User: The target is an SCP-like family protein from a hydrothermal vent metagenome. Its site mixes greasy aromatic patches with polar loops and an exposed strand edge, so a binder has to cover the former while replacing the hydrogen bonds that water makes with the rest.

Target: MLKFQNKITILLASLLFAGCSASSIKDEIVKDNVPIKENNVINNLTSDIDRAVSRHNEIRAEVFNGSSVVWSDTVATTAQDYANYLANTGNWEHDISSGYGENLYVTSENPSYEEAINYWYQEKKNYNYENNSCNGTCGHYTQIIWKDTTEIGCGKAIYTTGNMKNWTVVVCRYNPAGNYIGDRPY

Starting minibinder: MPELSKEAMRAFFKEIRKEDFRRQREALKRSGDPRRPLYGLMAKVTEEALENLEDEEDDDEYSL

Backbone model:
Amino acid sequence: MLKFQNKITILLASLLFAGCSASSIKDEIVKDNVPIKENNVINNLTSDIDRAVSRHNEIRAEVFNGSSVVWSDTVATTAQDYANYLANTGNWEHDISSGYGENLYVTSENPSYEEAINYWYQEKKNYNYENNSCNGTCGHYTQIIWKDTTEIGCGKAIYTTGNMKNWTVVVCRYNPAGNYIGDRPY
Amino acid sequence: MPELSKEAMRAFFKEIRKEDFRRQREALKRSGDPRRPLYGLMAKVTEEALENLEDEEDDDEYSL
Repeated sequence: MLKFQNKITILLASLLFAGCSASSIKDEIVKDNVPIKENNVINNLTSDIDRAVSRHNEIRAEVFNGSSVVWSDTVATTAQDYANYLANTGNWEHDISSGYGENLYVTSENPSYEEAINYWYQEKKNYNYENNSCNGTCGHYTQIIWKDTTEIGCGKAIYTTGNMKNWTVVVCRYNPAGNYIGDRPY
Repeated sequence: MPELSKEAMRAFFKEIRKEDFRRQREALKRSGDPRRPLYGLMAKVTEEALENLEDEEDDDEYSL
């Protein structure tokens, strides 16, 4: 049940329709009459999305030029749906049937997407580019720097049950998927 | 239920990572498709490498 963005949009629309003098207020109200709380929520969500994209592209720029990712609402909706599934079932597992690449992160704190990305980025120290090998875990990092990936989307949810109750899961998905066997990230 | 100890949580996540690796390997073998992507993994990771990860994890953050 991911209607948070829809509820925000509905609330803003209902505020705009509240007055019978909407035509005369229209030009001046946009900035002054939008509730600060709703603007702050929209700005915070947009900032988290923008940082997720920028942080991926900063990391990618360390190893190649020219192959940037963009946010996809379609990919992000699937990531949010899966985050909700995990949180509502108490599960900690990949959706290996989705057709997207997927990175998962869970914490007892209230994470941003960027915090998850920085956690995955720490795997860079384990990755050896010359022979395309890994000493430890690398697959989150190699998905971030997968040059053929063009779209990302993320979602998050708070667990309601299981061992991780009250923890937050972050799901980021990648299209096309990376980490194909036999291929290099770049 | 009582909160799991730090050690129990660490063990829980470590065991799921091993099981996830096995599950992905079995799905790949069953499909016969060498183009199947891996999720959170590189093709050259081994169970031995996963067992040696315990010192690098934070008690309140995990990935898969």

How does the binder approach this?

Advisor: All structures and binding outcomes here are computed, not measured. The binder's helix lies against target W92, M164 and W167, its central loop runs past H94 and N179, and its tail pairs with the strand carrying L104 and V106. Binder positions end at 64, so every higher number belongs to the target.

User: Binder S63, in the tail strand, rests against target Y119. Tell me if S63A compromises predicted binding.

Advisor: No, predicted binding is intact. Alanine still meets Y119, so the hydroxyl seems dispensable. The starting design stays.

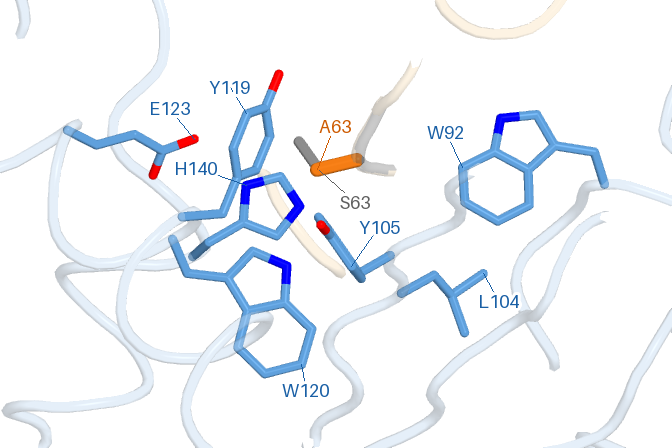
S63A near target Y119, W120 and H140, with the old side chain gray, the new one orange and target residues blue. Throughout, dashed lines are the polar contacts of just the one model drawn; some don't hold up in repeat predictions, and the text doesn't count them.

User: Binder loop residue G40 grazes target H94, E102, H140 and their neighbors, while E61 lies against Y105 and Y119 and hydrogen-bonds to both. How would you describe the impact of G40K/E61L?

Advisor: Strongly negative, by prediction, and the mutant is dropped. No reliable bound arrangement emerges. Lysine may not fit the cramped space around glycine, but the substitutions come together, so neither can be singled out.

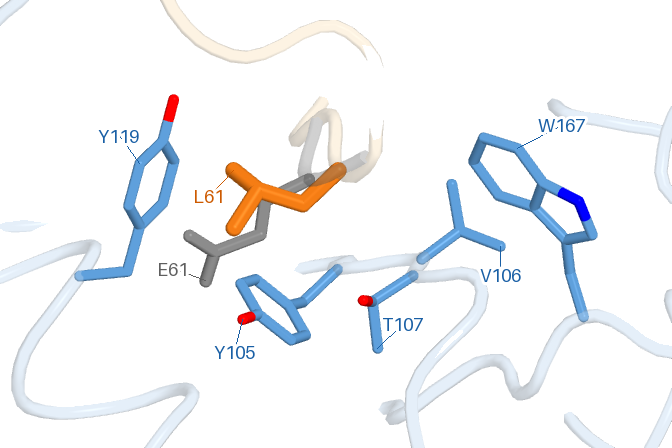
E61L beside target Y105, T107 and Y119.

User: Binder Y39, in the central loop, touches and hydrogen-bonds to target H94 and I96. Does Y39K, together with E61K in the tail, improve complementarity?

Advisor: Yes, predicted binding improves, making Y39K/E61K the best design so far. K39 keeps the backbone bond to H94, reaches D95 and E102, and bonds to the backbone of S98 and Y100. K61 loses the hydrogen bond to Y105 but still lies against both tyrosines, and binder R23 gains a salt bridge with E93. A flexible, positive side chain plausibly suits the acidic groups and carbonyls around position 39, though neither substitution is tested alone.

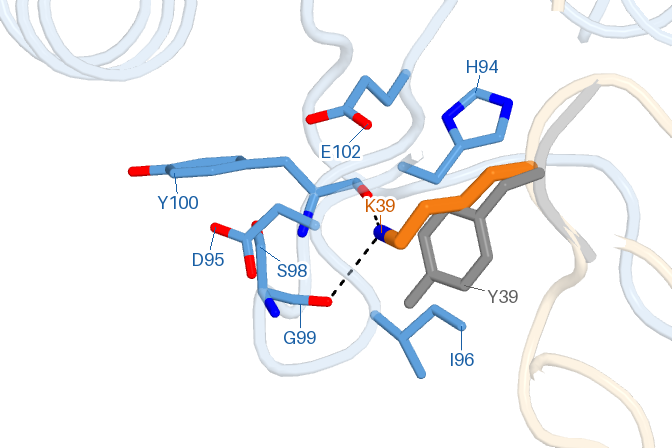
Y39K among target H94, D95, I96, S98, Y100 and E102.

User: With both lysines carried forward, binder S63 still touches target Y119. Say whether S63A raises predicted binding now.

Advisor: It doesn't; predicted binding is flat. Alanine again preserves the contact, suggesting that either small side chain serves. Serine stays.

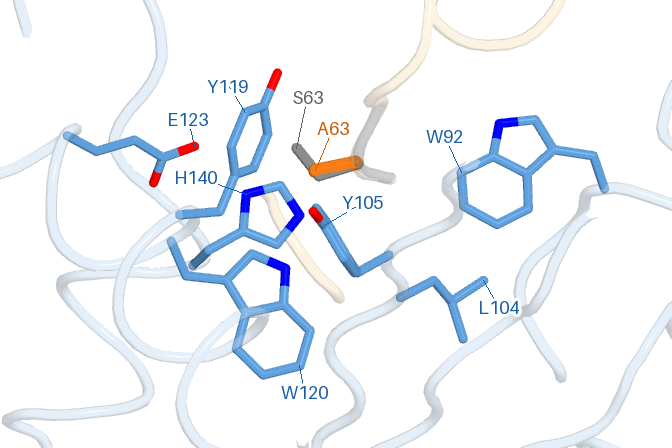
S63A beside target Y105, Y119 and W120.

User: Binder loop residue L41 only brushes target G139 and N179. Is the L41Y mutant expected to bind more strongly than the best design so far, or more weakly?

Advisor: Neither; it is predicted to bind equivalently and is not kept. Tyrosine makes the same glancing approach, so the ring apparently finds little to cover.

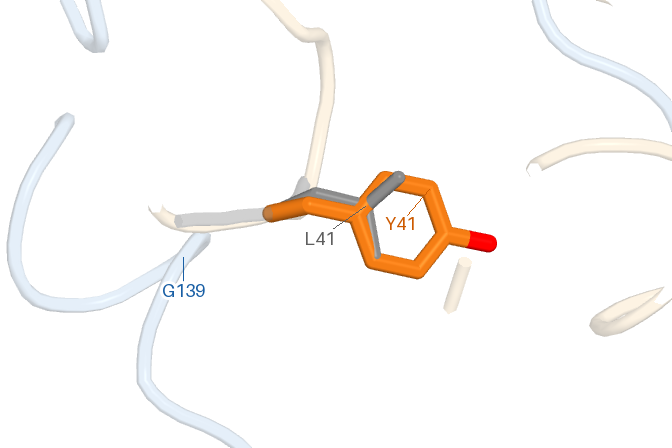
L41Y near target G139.

User: Binder K61 lies along target Y105 and Y119, its backbone bonded to Y119. Tell me if K61R compromises binding.

Advisor: No, modelled binding holds, and lysine stays. Arginine repeats those contacts, probably because either long side chain can stretch across the rings.

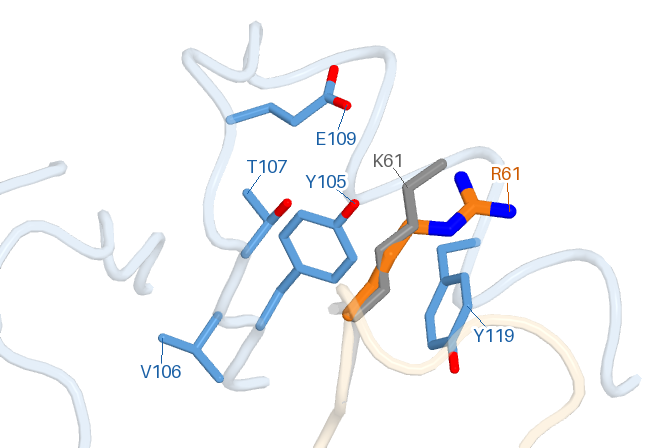
K61R beside target Y105, E109 and Y119.

User: Binder Y62 pairs its backbone with target V106 and leans on W167. How would you describe the impact of Y62H?

Advisor: Negligible, in the prediction, so it is not adopted. Histidine maintains the pairing and touches both V106 and W167, suggesting that a smaller ring is enough.

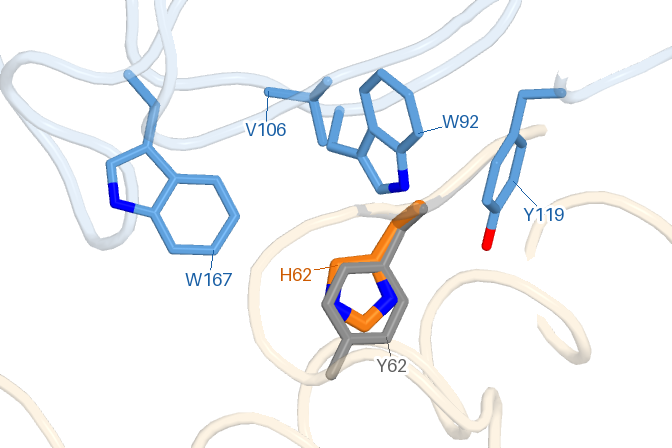
Y62H beside target V106 and W167.

User: Binder L4, in the loop before the helix, contacts target N163. Does L4S improve complementarity?

Advisor: No, predicted binding is unchanged, and leucine stays. Serine has no lasting contact with the target, so this peripheral interaction probably contributes little.

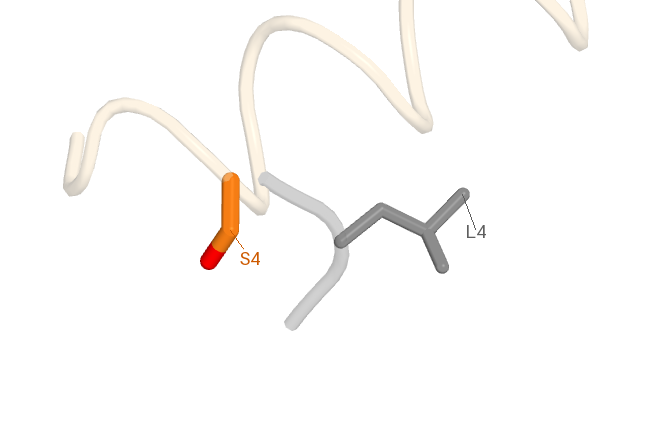
L4S, with the old binder laid onto the new pose and no target residue close enough to draw.

User: Binder loop residue L38 forms a backbone hydrogen bond with target N179 and sits against I181. Say whether L38K raises binding.

Advisor: It doesn't; it lowers predicted binding and is discarded. Lysine retains both interactions, so the contacts alone don't explain the loss. One possibility is that a charged side chain covers the nonpolar I181 less favorably than branched leucine.

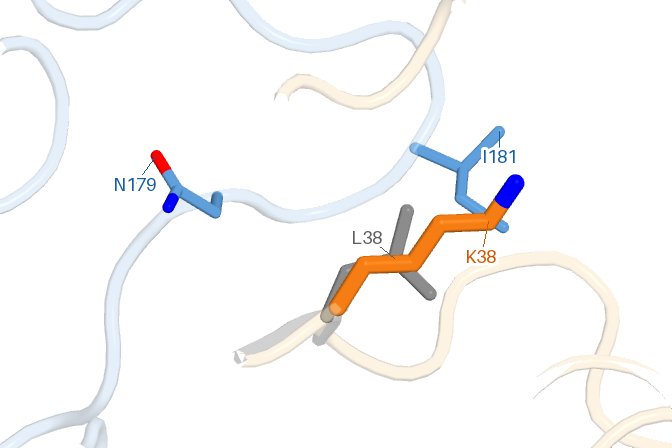
L38K beside target N179 and I181.

User: Binder A27, on the helix, just skims target I96. Which better describes A27L, a stronger or a weaker binder than the best design so far?

Advisor: Neither; the prediction is about level, and alanine stays. Leucine does reach I96, but binder R23 and Q24 already lie against it, perhaps leaving little to gain.

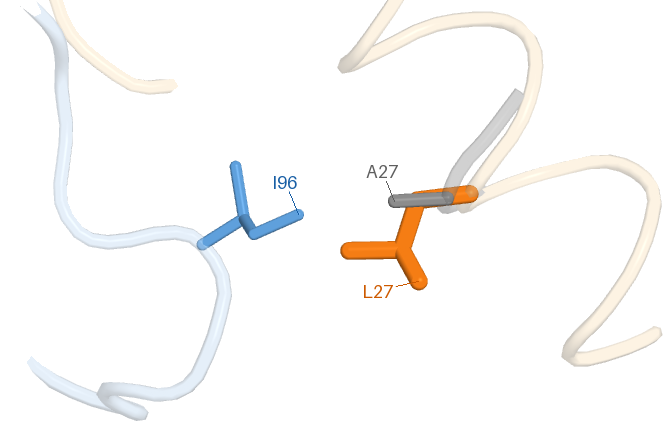
A27L beside target I96.

User: Binder F13, also on the helix, nestles among target W92, V106, M164 and W167. Tell me if F13V compromises binding.

Advisor: No, predicted binding is intact, though the mutant is not kept. Valine merely grazes M164. Binder M9 now touches M164 and Y62 touches V106, so neighbors may make up for the missing ring.

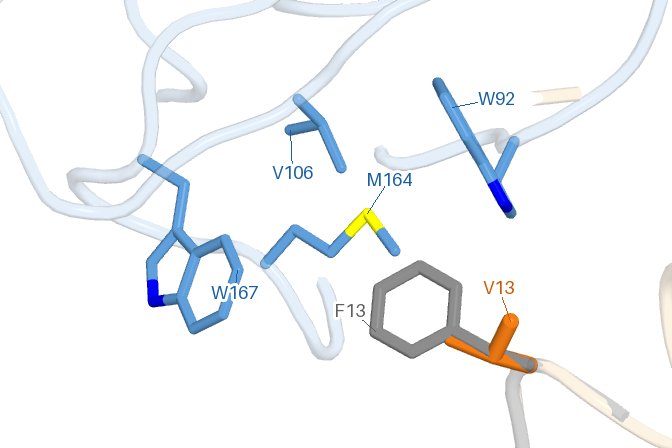
F13V facing target W92, V106, M164 and W167.

User: Starting again from phenylalanine in that cluster, how would you describe the impact of F13Y?

Advisor: Negative, by prediction, so F13 stays. Tyrosine retains only a faint contact with target W92. Since valine is tolerated, lost contact alone is an unlikely cause. This nonpolar patch more probably accepts a smaller greasy group but struggles to accommodate an added hydroxyl.

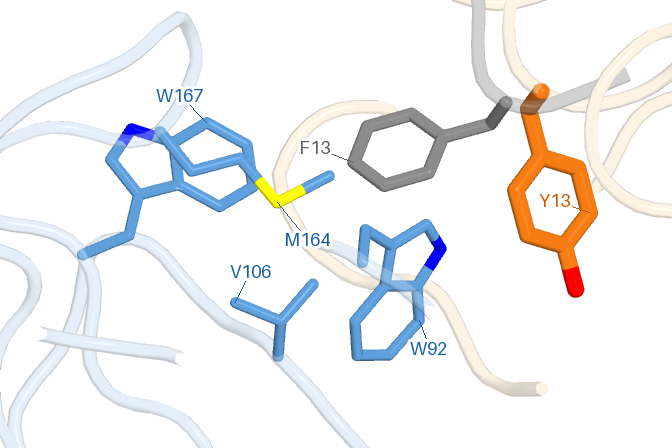
F13Y facing target W92, V106, M164 and W167.

User: Back at binder L41, on the fringe of target G139 and N179, does L41T improve complementarity?

Advisor: No, computed binding is unchanged, and leucine remains. T41 bonds to N179, but through its backbone. Together with the tyrosine result, this suggests that the side chain matters little.

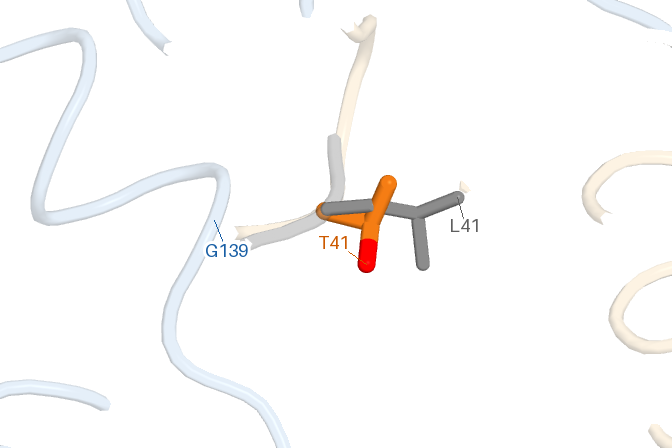
L41T near target G139.

User: Binder Y62 meets target V106 and W167. The terminal L64 tucks against W92, E93, H94 and L104, with backbone bonds to H94, H140 and L104. Say whether Y62F/L64V raises binding.

Advisor: It doesn't; predicted binding falls sharply, and the mutant is dropped. F62 keeps the pairing and touches V106 and W167, while V64 keeps its backbone bonds but no longer reaches E93. Because position 62 tolerates histidine, I suspect that the shorter valine underfills its pocket, although the pair leaves that unproven.

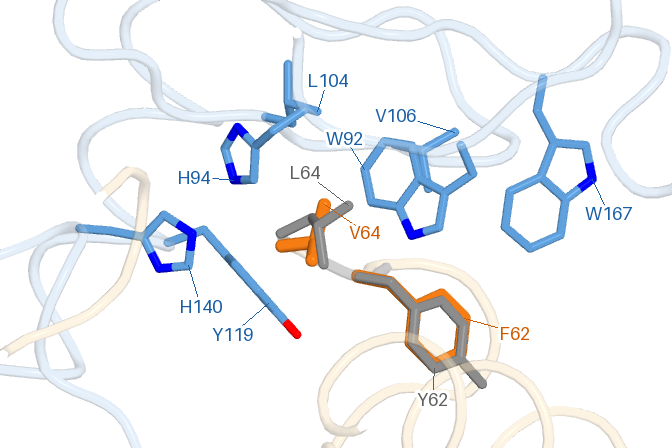
Y62F/L64V among target W92, H94, L104, V106, H140 and W167.

User: Binder D60, just before the strand, hydrogen-bonds to target T107 and S108 and sits near the like-charged E109. L64 occupies the pocket by W92 and H94. Is D60S/L64W a stronger or a weaker binder than the best design so far?

Advisor: A much weaker one, by prediction, and it is set aside. No dependable binding mode is found. Tryptophan may be too large for the pocket, but a contribution from D60S cannot be excluded.

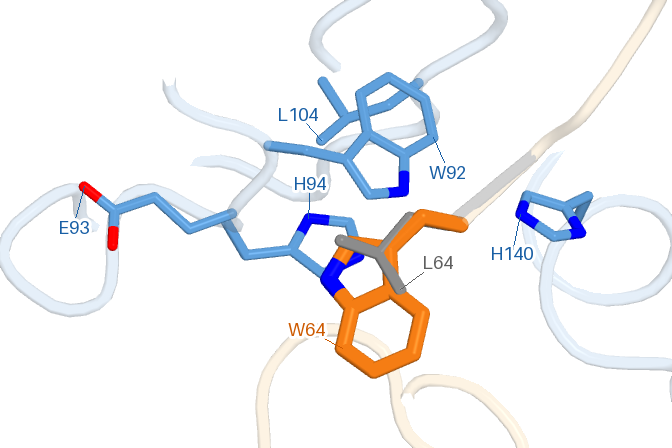
L64W with target W92, E93, H94, L104 and H140.

User: Binder D60 again has its bonds to target T107 and S108 and its acidic neighbor E109, while K61 spans Y105 and Y119. Tell me if D60N/K61R compromises binding.

Advisor: No, predicted binding holds steady, and neither substitution is kept. N60 preserves the backbone bonds and trades the repulsion from E109 for a hydrogen bond. R61 adds contact with T107 but loses the backbone bond to Y119. These changes may cancel, or the repulsion may be mild.

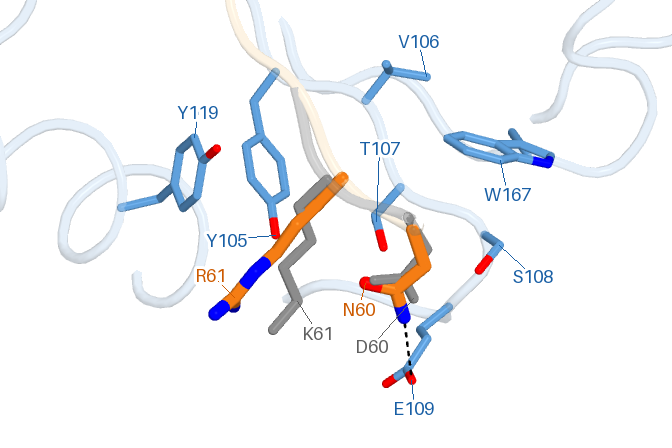
D60N/K61R along target Y105, T107, S108, E109 and Y119.

User: Binder I16, on the helix, rests on target W92. How would you describe the impact of I16V?

Advisor: Negligible, as modelled, so isoleucine stays. Valine still reaches W92, and the missing carbon appears unimportant.

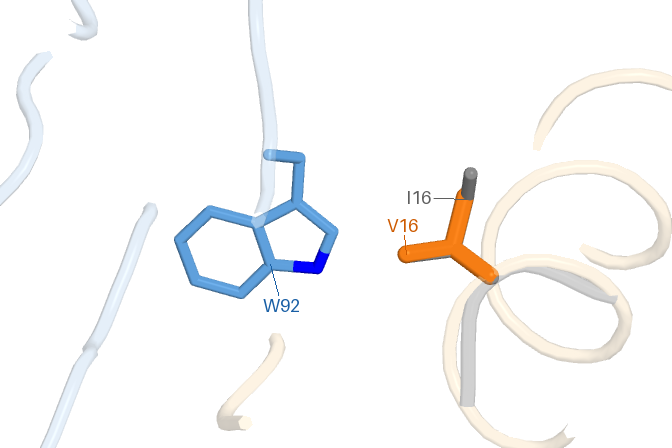
I16V beside target W92.

User: Binder loop residue M42 sits among target Y127, N132, S133, C134, C138 and T142. Does M42F improve complementarity?

Advisor: Yes, predicted binding improves, and this mutant becomes the best design so far. Phenylalanine touches the same residues, but its broad, rigid ring may fill the hollow better than flexible methionine. Nearby, binder G40 gains a backbone bond with E102 and K44 bonds to the backbone of N132, while A43 loses contact with I181.

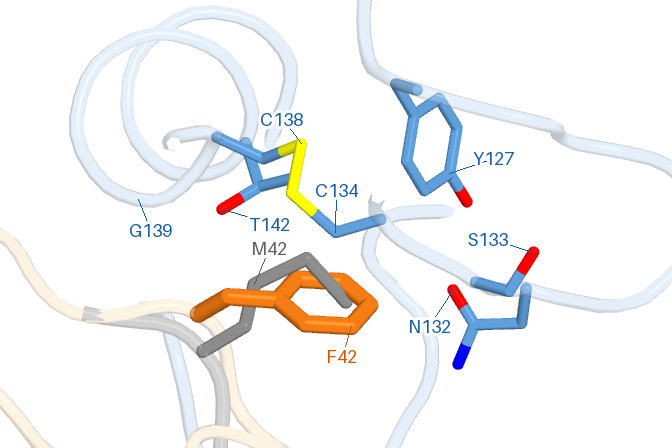
M42F among target Y127, N132, S133, C134, C138 and T142.

User: Which design is best overall?

Advisor: Y39K/M42F/E61K, which is predicted to bind far better than the start, with a confidently modelled interface.

Final binder: MPELSKEAMRAFFKEIRKEDFRRQREALKRSGDPRRPLKGLFAKVTEEALENLEDEEDDDKYSL

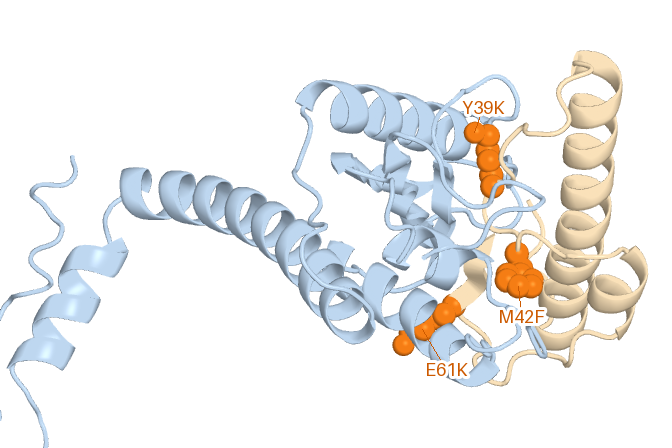
The final complex, with the target pale blue, the binder pale orange and side chains that differ from the start shown as orange spheres.

User: What does this target want from a binder?

Advisor: The predictions favor a well-fitted central loop and a paired tail strand. In the loop, they favor leucine at 38 against target I181, phenylalanine at 42 in the hollow by Y127 and C138, and lysine at 39 near D95 and E102, though that lysine's benefit is seen only alongside E61K. In the tail, they favor backbone pairing with L104, V106 and S108, lysine or arginine at 61 across Y105 and Y119, and leucine at 64. On the helix, position 13 accepts phenylalanine or valine, both nonpolar.

The substitutions tried individually at 4, 16, 27, 41, 62 and 63 make little predicted difference, even when they add a contact. The predictions argue against lysine at 38 and tyrosine at 13. They also caution against enlarging G40 or resizing L64, although that evidence comes only from paired substitutions.